The binder covered a surface of helices, strands and loops on the YbaK/aminoacyl-tRNA synthetase-associated domain-containing protein of a Candidatus Bathyarchaeota archaeon. This surface was rich in lysine and also carried small polar, aliphatic and aromatic side chains.

The target sequence was: MNGLDKVEKFIKDYNVEGEFLRLDRYTKSSNDASKAVGIPKNHIVKTIIVIGSDNKPYAILLPGDKKINYDKLKKILKVRDVKLASFEVVKNTTGLEPGEVSPFTEEIKGLTCILDSSVTGKDIIVVGGGSHYTLIRTKTSEIIRTLKPIIAEISK

The starting design, a helical minibinder of 65 residues, was: MEKLKEKLTKSVSADFKENHLKKEESVFRHIFMEAIEDLEDEGIKVSEADEKKLFKEVKKEVFSQ

Modelled complex:
């Protein structure tokens, strides 16, 4: 099952309110996504996979214009150290490549998810859609409803 | 190119120190790509070929510190 199939199945299974945005060009970054769909970078919500020193994967969701605050994240996760997952670990954990990751998959739902608190102030957001050519316009409330993330200030 | 390398090395090194990050490839890759996006925000576009070259050179510099 490819990334698009995983996302489409999740959206159907959980009745996610959202719109697939199909792009005519490859996207690999929040800047690319922002330009492709004509929305501010801070309404792009990226999904980053990290590995804690407890050897567990976590999904970190934060705005495209922000960066992970590792000191805050370590405290929220109650771990001594955090590192970004390698491409291989992302693929093995999510079935997707780093630039394709969507929060709307069973694999992400199965992780402990952290949502940066700055996202809760946004109604409409855009997330990865399961391929380098697909995004999803949705609501922050759909992320919260389906993933039930820990909401915390983990960005800088 | 040499000015870009120096700018990226300085930025990435500062992030590693500020956030107390371990010098590991996966962490470096993420931090480096964030620095590339910062350049794009400033209006500086880096080709994929230059990005690959800068990745290798900046990593060598940052990890030697």
């Amino acid at each position: 099952m490819n990334g698009l199939d995983k996302v489409e199945k999740f959206i159907k299974d959980y009745n996610v309110e959202g719109e697939f945005l199909r792009l005519d060009r490859y996207t690999k970054s929040s800047n690319d996504a922002s330009k492709a769909v004509g929305i501010p970078k801070n309404h792009i919500v990226k999904t980053i996979i990290v590995i804690g020193s407890d050897n567990k994967p976590y999904a970190i969701l934060l705005p495209g214009d922000k960066k992970i605050n590792y000191d805050k994240l370590k405290k929220i996760l109650k771990v001594r150290d955090v590192k970004l997952a390698s491409f291989e670990v992302v693929k093995n954990t999510t079935g997707l490549e780093p630039g394709e990751v969507s929060p709307f998959t069973e694999e992400i739902k199965g992780l402990t998810c952290i949502l940066d608190s700055s996202v809760t102030g946004k109604d409409i957001i855009v997330v990865g859609g399961g391929s380098h050519y697909t995004l999803i316009r949705t609501k922050t409330s759909e992320i919260i409803r389906t993933l039930k993330p820990i909401i915390a200030e983990i960005s800088k | 190119m040499e000015k870009l390398k120096e700018k990226l090395t300085k930025s990435v090194s500062a992030d590693f120190k500020e956030n107390h990050l371990k010098k590991e490839e996966s962490v470096f890759r993420h931090i480096f790509m964030e620095a590339i996006e910062d350049l794009e925000d400033e209006g500086i576009k880096v080709s994929e070929a230059d990005e690959k070259k800068l990745f290798k050179e900046v990593k060598k510099e940052v990890f030697s510190q």

All structures and effects on binding described here were predicted by computation, and none was measured.

At the outset, the binder's second helix supplied most of the interface. Its His30 rested against target Ile48 and Leu84, its Glu34 and Asp38 met target Lys67, and its Glu37, Glu40 and Asp41 engaged a patch comprising target Ser29, Ser30, Asn31 and Lys41. From the first helix, Asn19 lay against target Tyr70, and from the third, Glu51 formed a salt bridge with target Lys28. Each mutant was built on the best design so far, the incumbent, and compared with it.

With Glu51Trp, the binder was expected to bind less tightly. A bulky, neutral indole replaced the carboxylate that had paired with target Lys28. The mutant could not be placed reliably on the target, so no new contacts were available to explain the decline, and the starting design was kept.

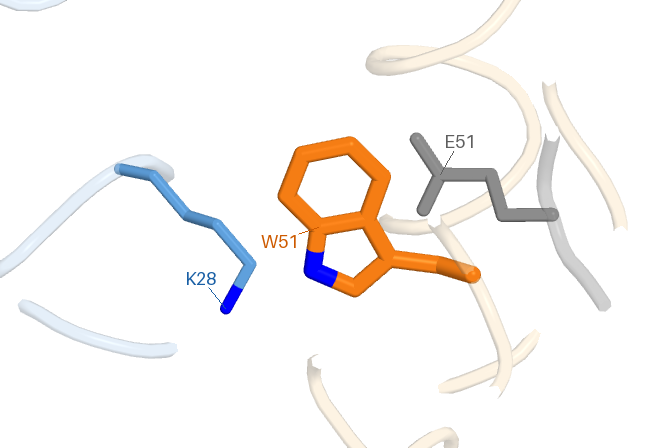
Glu51Trp is shown with target Lys28, with the old side chain in gray, the new one in orange and the target residue in blue. These views use one predicted model apiece and draw its polar contacts as dashes; the description keeps to bonds found in a majority of the models.

The binder bearing Asp15Glu/Val27Ala was predicted to hold the target far better than the incumbent. In the first helix, Asp15 had lacked a steady partner, whereas Glu15 formed a salt bridge with target Lys156, plausibly through its longer reach. Binder residue 27 only grazed target Leu84 before and after. Binder Asn19 also gained a hydrogen bond to the backbone of target Tyr70, and binder Ser26 settled against target Ser86. Neither change could be credited alone, and both were carried forward.

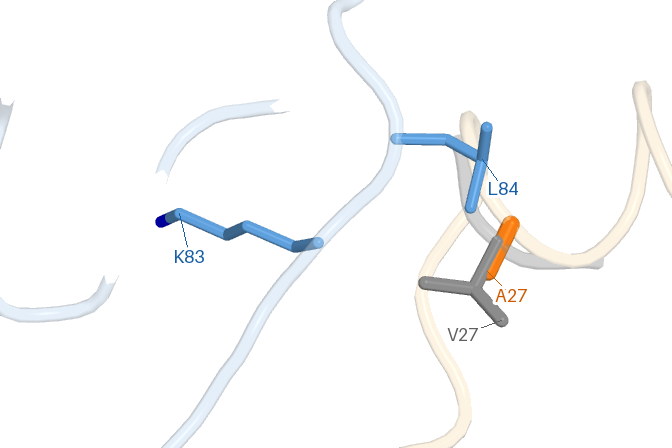
Val27Ala is shown with target Lys83 and Leu84.

Binding was modelled for Ile31Phe, which helped greatly. The isoleucine, in the second helix, had made no lasting contact, but the phenylalanine packed against target Tyr70, suggesting that the larger ring reached an aromatic surface the branched side chain could not. The backbone of binder His20 gained a hydrogen bond to target Lys74, while binder Ser26 moved its hydrogen bond from the backbone of target Leu84 to that of Ser86 and stopped packing against the latter. This mutant became the incumbent.

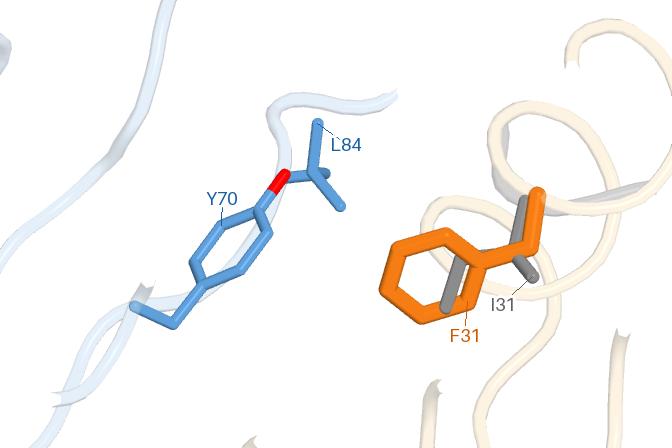
Ile31Phe is shown with target Tyr70 and Leu84.

With Glu15Arg, binding was expected to be far weaker. The salt bridge to target Lys156 gave way to a positive charge close to target Lys67, so attraction had probably been exchanged for repulsion. Binder Asn19 found a hydrogen bond to target Lys156 but lost those to target Tyr70 and Lys74. Glu15 was retained.

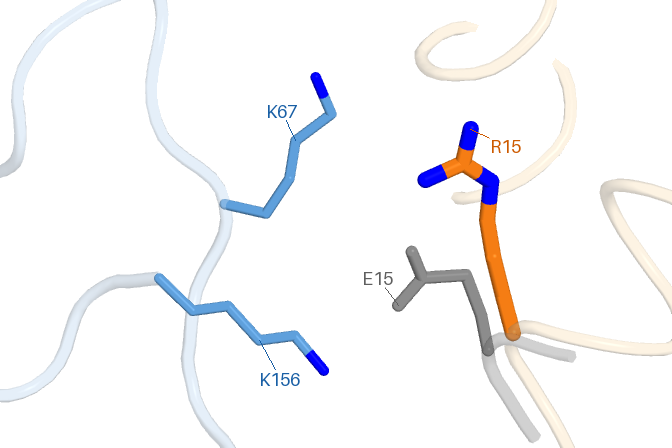
Glu15Arg is shown with target Lys67 and Lys156.

The Leu21Val/Lys45Met mutant was predicted to adhere far worse than the incumbent. Binder Leu21 had reached from a loop to target Tyr70, a contact the shorter valine did not maintain, while Met45 merely brushed target Lys35 where the lysine had had no steady partner. Hydrogen bonds from binder Asn19 and His20 to target Tyr70, Asp71 and Lys74 also disappeared, although binder Ser26 and Glu37 gained contacts. Lost packing at position 21 seemed the likelier cause, but it was not isolated, and both changes were dropped.

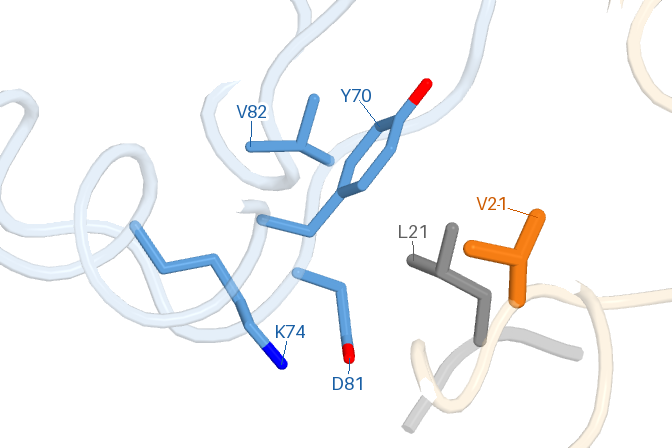
Leu21Val is shown with target Tyr70, Lys74, Asp81 and Val82.

Asn19Ser was evaluated next and improved predicted binding. Serine kept the packing against target Tyr70 and the hydrogen bond from its own backbone to target Lys74, but gave up the bond to the Tyr70 backbone. Binder His20 lost its hydrogen bonds to target Asp71 and Lys74, as did binder Ser26 to target Ser86. In exchange, binder Leu21 reached target Val82, and binder Glu24 lay against target Lys83 in a salt bridge. The smaller residue may have let the adjoining loop settle onto the target strand. The change was adopted.

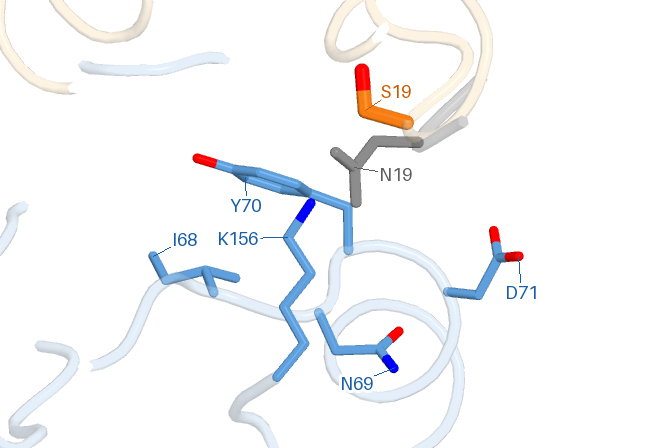
Asn19Ser is shown with target Ile68, Asn69, Tyr70, Asp71 and Lys156.

With Lys45Arg, the binder was expected to bind about as tightly as before. Neither side chain at this loop position engaged the target steadily, and the charge was preserved, which probably accounted for the indifference. The incumbent stood.

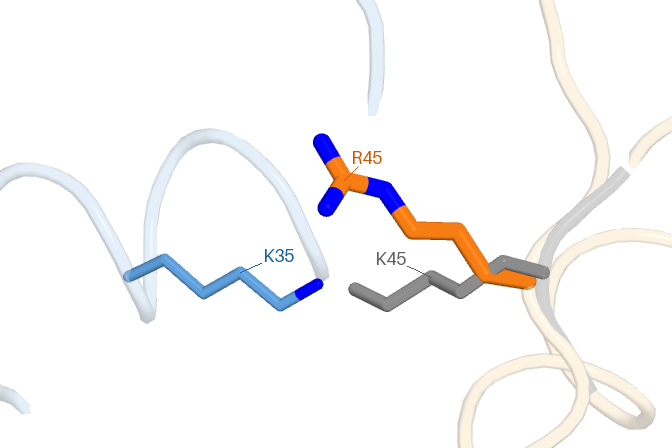
Lys45Arg is shown with target Lys35.

The binder carrying Lys53Arg was computed to hold the target about as well as the incumbent. This third-helix position lay away from the interface with either residue. Binder Glu37 lost a hydrogen bond to the backbone of target Asn31 at no evident cost, and the change was not kept.

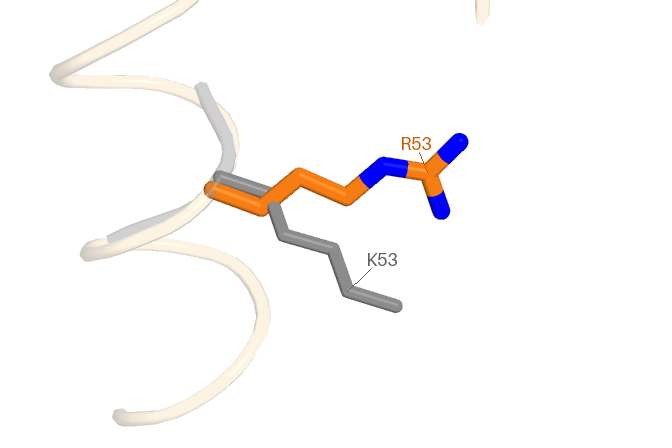
Lys53Arg is shown with no target residue near enough to draw.

Binding was modelled for Glu51Gln, which neither helped nor hurt appreciably. The similarly sized amide lost the salt bridge with target Lys28 and found no replacement. That bridge therefore appeared dispensable, as exposed ion pairs often are, and the earlier penalty for tryptophan probably reflected something other than lost charge, perhaps its bulk. Glu51 remained.

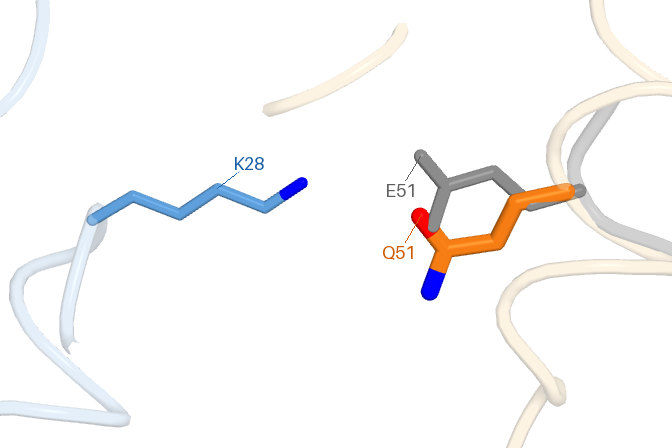
Glu51Gln is shown with target Lys28.

With Ala27Pro, the expected binding was far weaker. Proline skimmed target Leu84 much as alanine had, but binder Glu24 lost both its packing and its salt bridge with target Lys83. Proline restricts the backbone and lacks an amide hydrogen, so it may have distorted the early part of the second helix and the preceding loop. Alanine was retained.

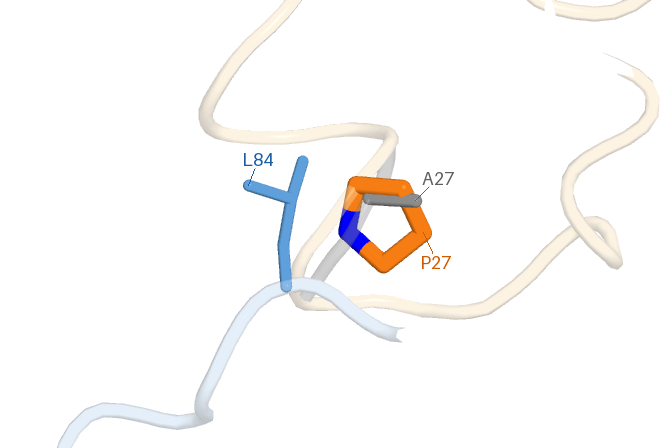
Ala27Pro is shown with target Leu84.

The binder bearing Ser26Ala was predicted to stick about as well as the incumbent. Removing the hydroxyl from this second-helix residue abolished its hydrogen bond to the backbone of target Leu84, yet packing against target Leu84 and Ser86 survived. Binder Glu37 also lost its hydrogen bond to target Ser29. A small side chain apparently sufficed at position 26, and the incumbent was unchanged.

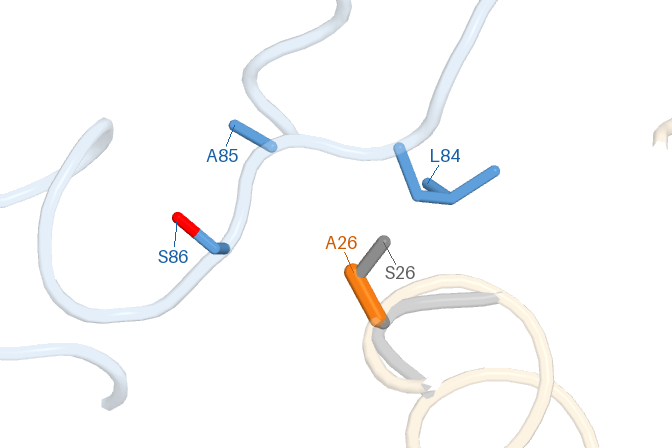
Ser26Ala is shown with target Leu84, Ala85 and Ser86.

Leu21Trp, when evaluated, hurt predicted binding severely. Leucine had touched target Tyr70 and Val82, and tryptophan extended this to target Lys83 and Leu84, adding a hydrogen bond to the Val82 backbone. However, binder Glu24 was parted from target Lys83, and the backbone of binder Ser19 lost its bond to target Lys74. The indole seemed to win its contacts by displacing its neighbours, and it was discarded.

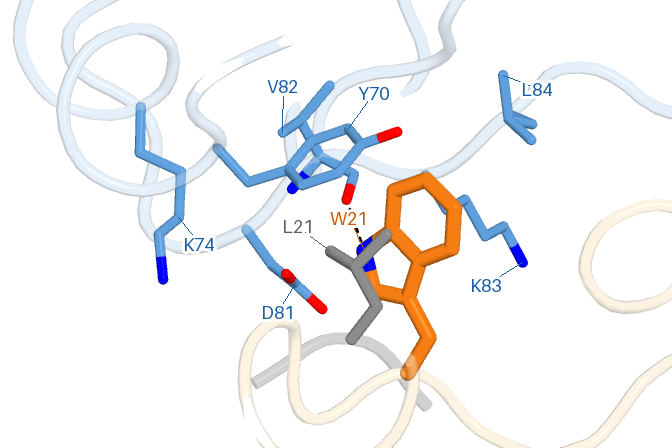
Leu21Trp is shown with target Tyr70, Lys74 and Asp81 through Leu84.

With Glu40Gly, the binder was expected to bind with essentially unchanged strength. A hydrogen bond from the second helix to target Asn31 dwindled to a glancing contact. Meanwhile, binder Glu37 shifted from target Ser29 to Ser30 and Lys41, forming a salt bridge with the lysine that may have compensated. The change was not carried forward.

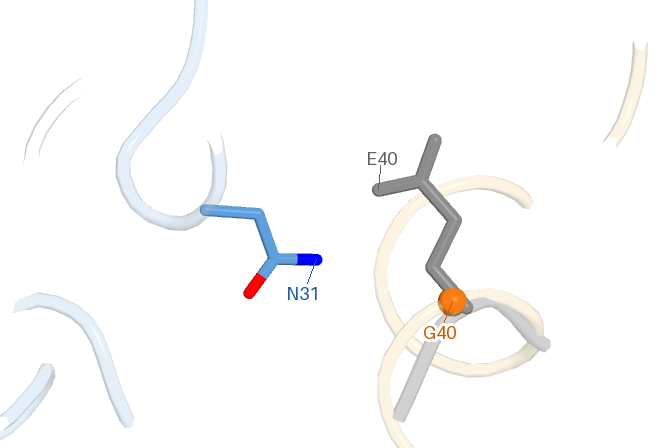
Glu40Gly is shown with target Asn31.

The Asp41Glu mutant roughly matched the incumbent in its computed hold on the target. The longer acid preserved the salt bridge with target Lys41, which binder Glu37 now joined. The flexible lysine could presumably accommodate either length, and Asp41 stayed in place.

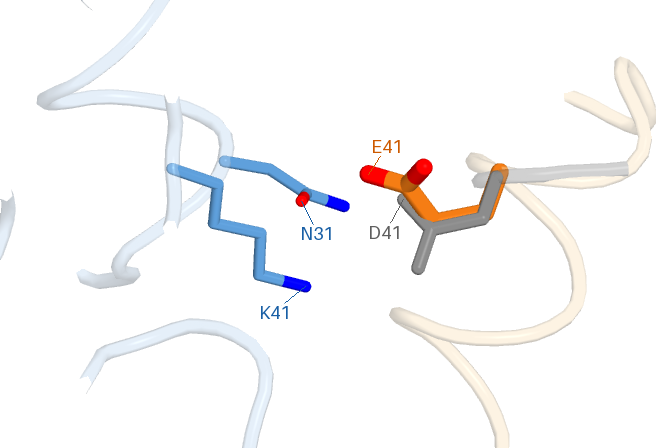
Asp41Glu is shown with target Asn31 and Lys41.

Binding was modelled for Ala27Trp/Lys45Gln, which did considerable harm. Where alanine had scarcely met target Leu84, tryptophan spread across target Tyr70, Val82, Lys83 and Leu84, while Gln45 gained only a light touch on target Lys35. Binder His30 and Glu37 acquired polar contacts, but binder Glu24 lost target Lys83, and binder Ser26 lost its bond to the backbone of target Leu84. Crowding at position 27 was a plausible cause, though the changes were not separated. Neither was kept.

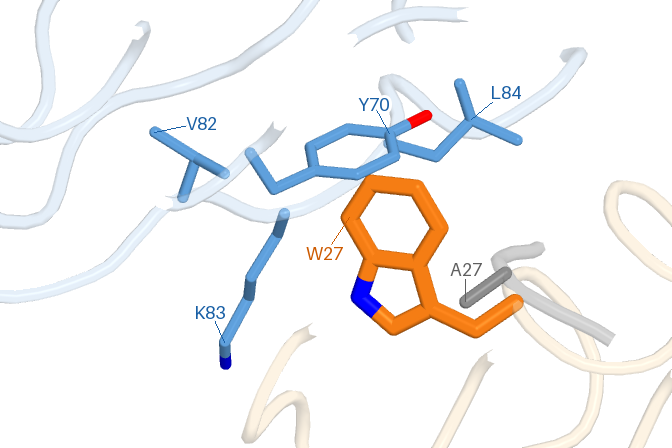
Ala27Trp is shown with target Tyr70, Val82, Lys83 and Leu84.

With Glu18Val/Glu51Lys, the binder was expected to bind far less tightly. In the first helix, Glu18 had formed a salt bridge with target Lys156, whereas valine only brushed that residue and target Asp71. Binder Lys51 lost the bridge to target Lys28, which binder Glu48 took over, and binder Glu37 traded some contacts at target Ser29 and Asn31 for a bridge to Lys41. The tolerance of Glu51Gln pointed towards position 18, but reversing a charge could cost more than removing it. The incumbent was retained.

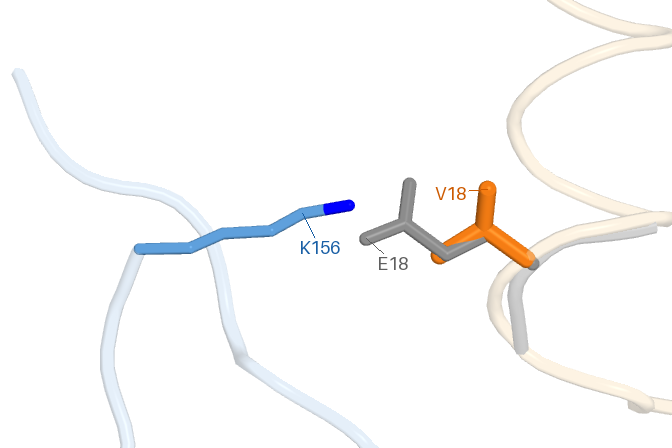
Glu18Val is shown with target Lys156.

The binder bearing Glu24Tyr was predicted to stick far worse than the incumbent. The loop glutamate had both packed against target Lys83 and paired with its charge, and a neutral tyrosine could not supply that salt bridge. No dependable bound arrangement emerged for the mutant, so this explanation remained tentative. The change was rejected.

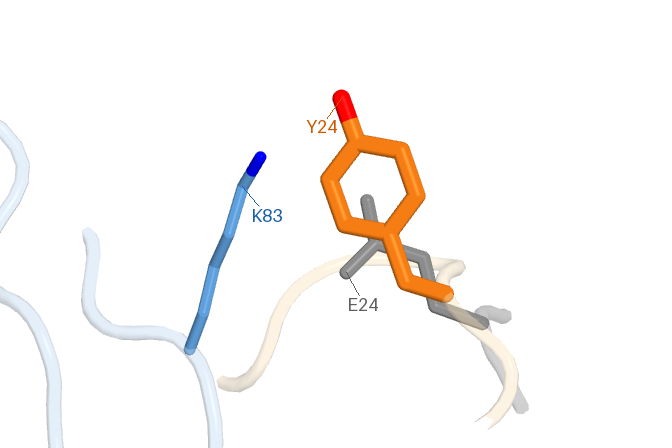
Glu24Tyr, laid onto the earlier design's pose, is shown with target Lys83.

The best design overall thus carried Asp15Glu/Asn19Ser/Val27Ala/Ile31Phe. It had a confidently modelled interface and was predicted to bind far better than the starting design.

Its sequence was: MEKLKEKLTKSVSAEFKESHLKKEESAFRHFFMEAIEDLEDEGIKVSEADEKKLFKEVKKEVFSQ

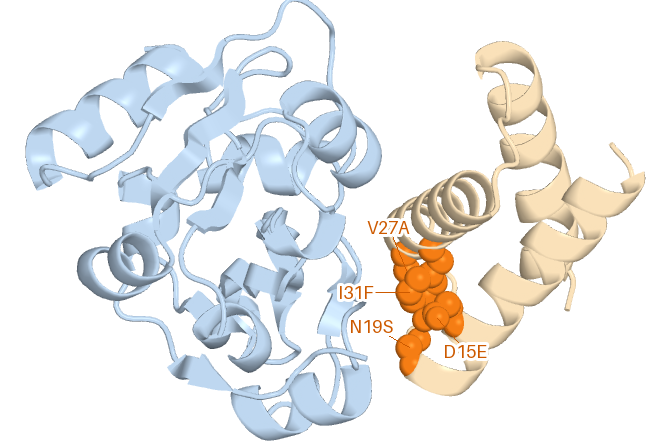
The final complex is shown with the target in pale blue, the binder in pale orange and the side chains that differ from the start as orange spheres.

Taken together, the predictions favored a binder that combined well-fitted hydrophobic packing with acids facing the target's lysines. The packing came from an aromatic Phe31 against target Tyr70, a medium-sized Leu21 against target Tyr70 and Val82, and His30, which was never varied, against target Ile48 and Leu84. Small residues were favored nearby, with serine at binder position 19, alanine at 27 and either at 26. The acids that appeared to matter most were binder Glu15, and probably Glu18, facing target Lys156, and binder Glu24 facing target Lys83. Binder Glu34, Glu37 and Asp38 extended the interface but went untested, while positions 40, 41, 45, 51 and 53 each tolerated a substitution without gain.

The predictions disfavored a positive charge at binder position 15, proline at 27, tyrosine at 24 and tryptophan at 21 or 51. Paired changes also cast doubt on valine at 18 or 21 and on tryptophan at 27. In particular, bulky side chains that added contacts of their own while separating binder Glu24 from target Lys83 went with much weaker predicted binding.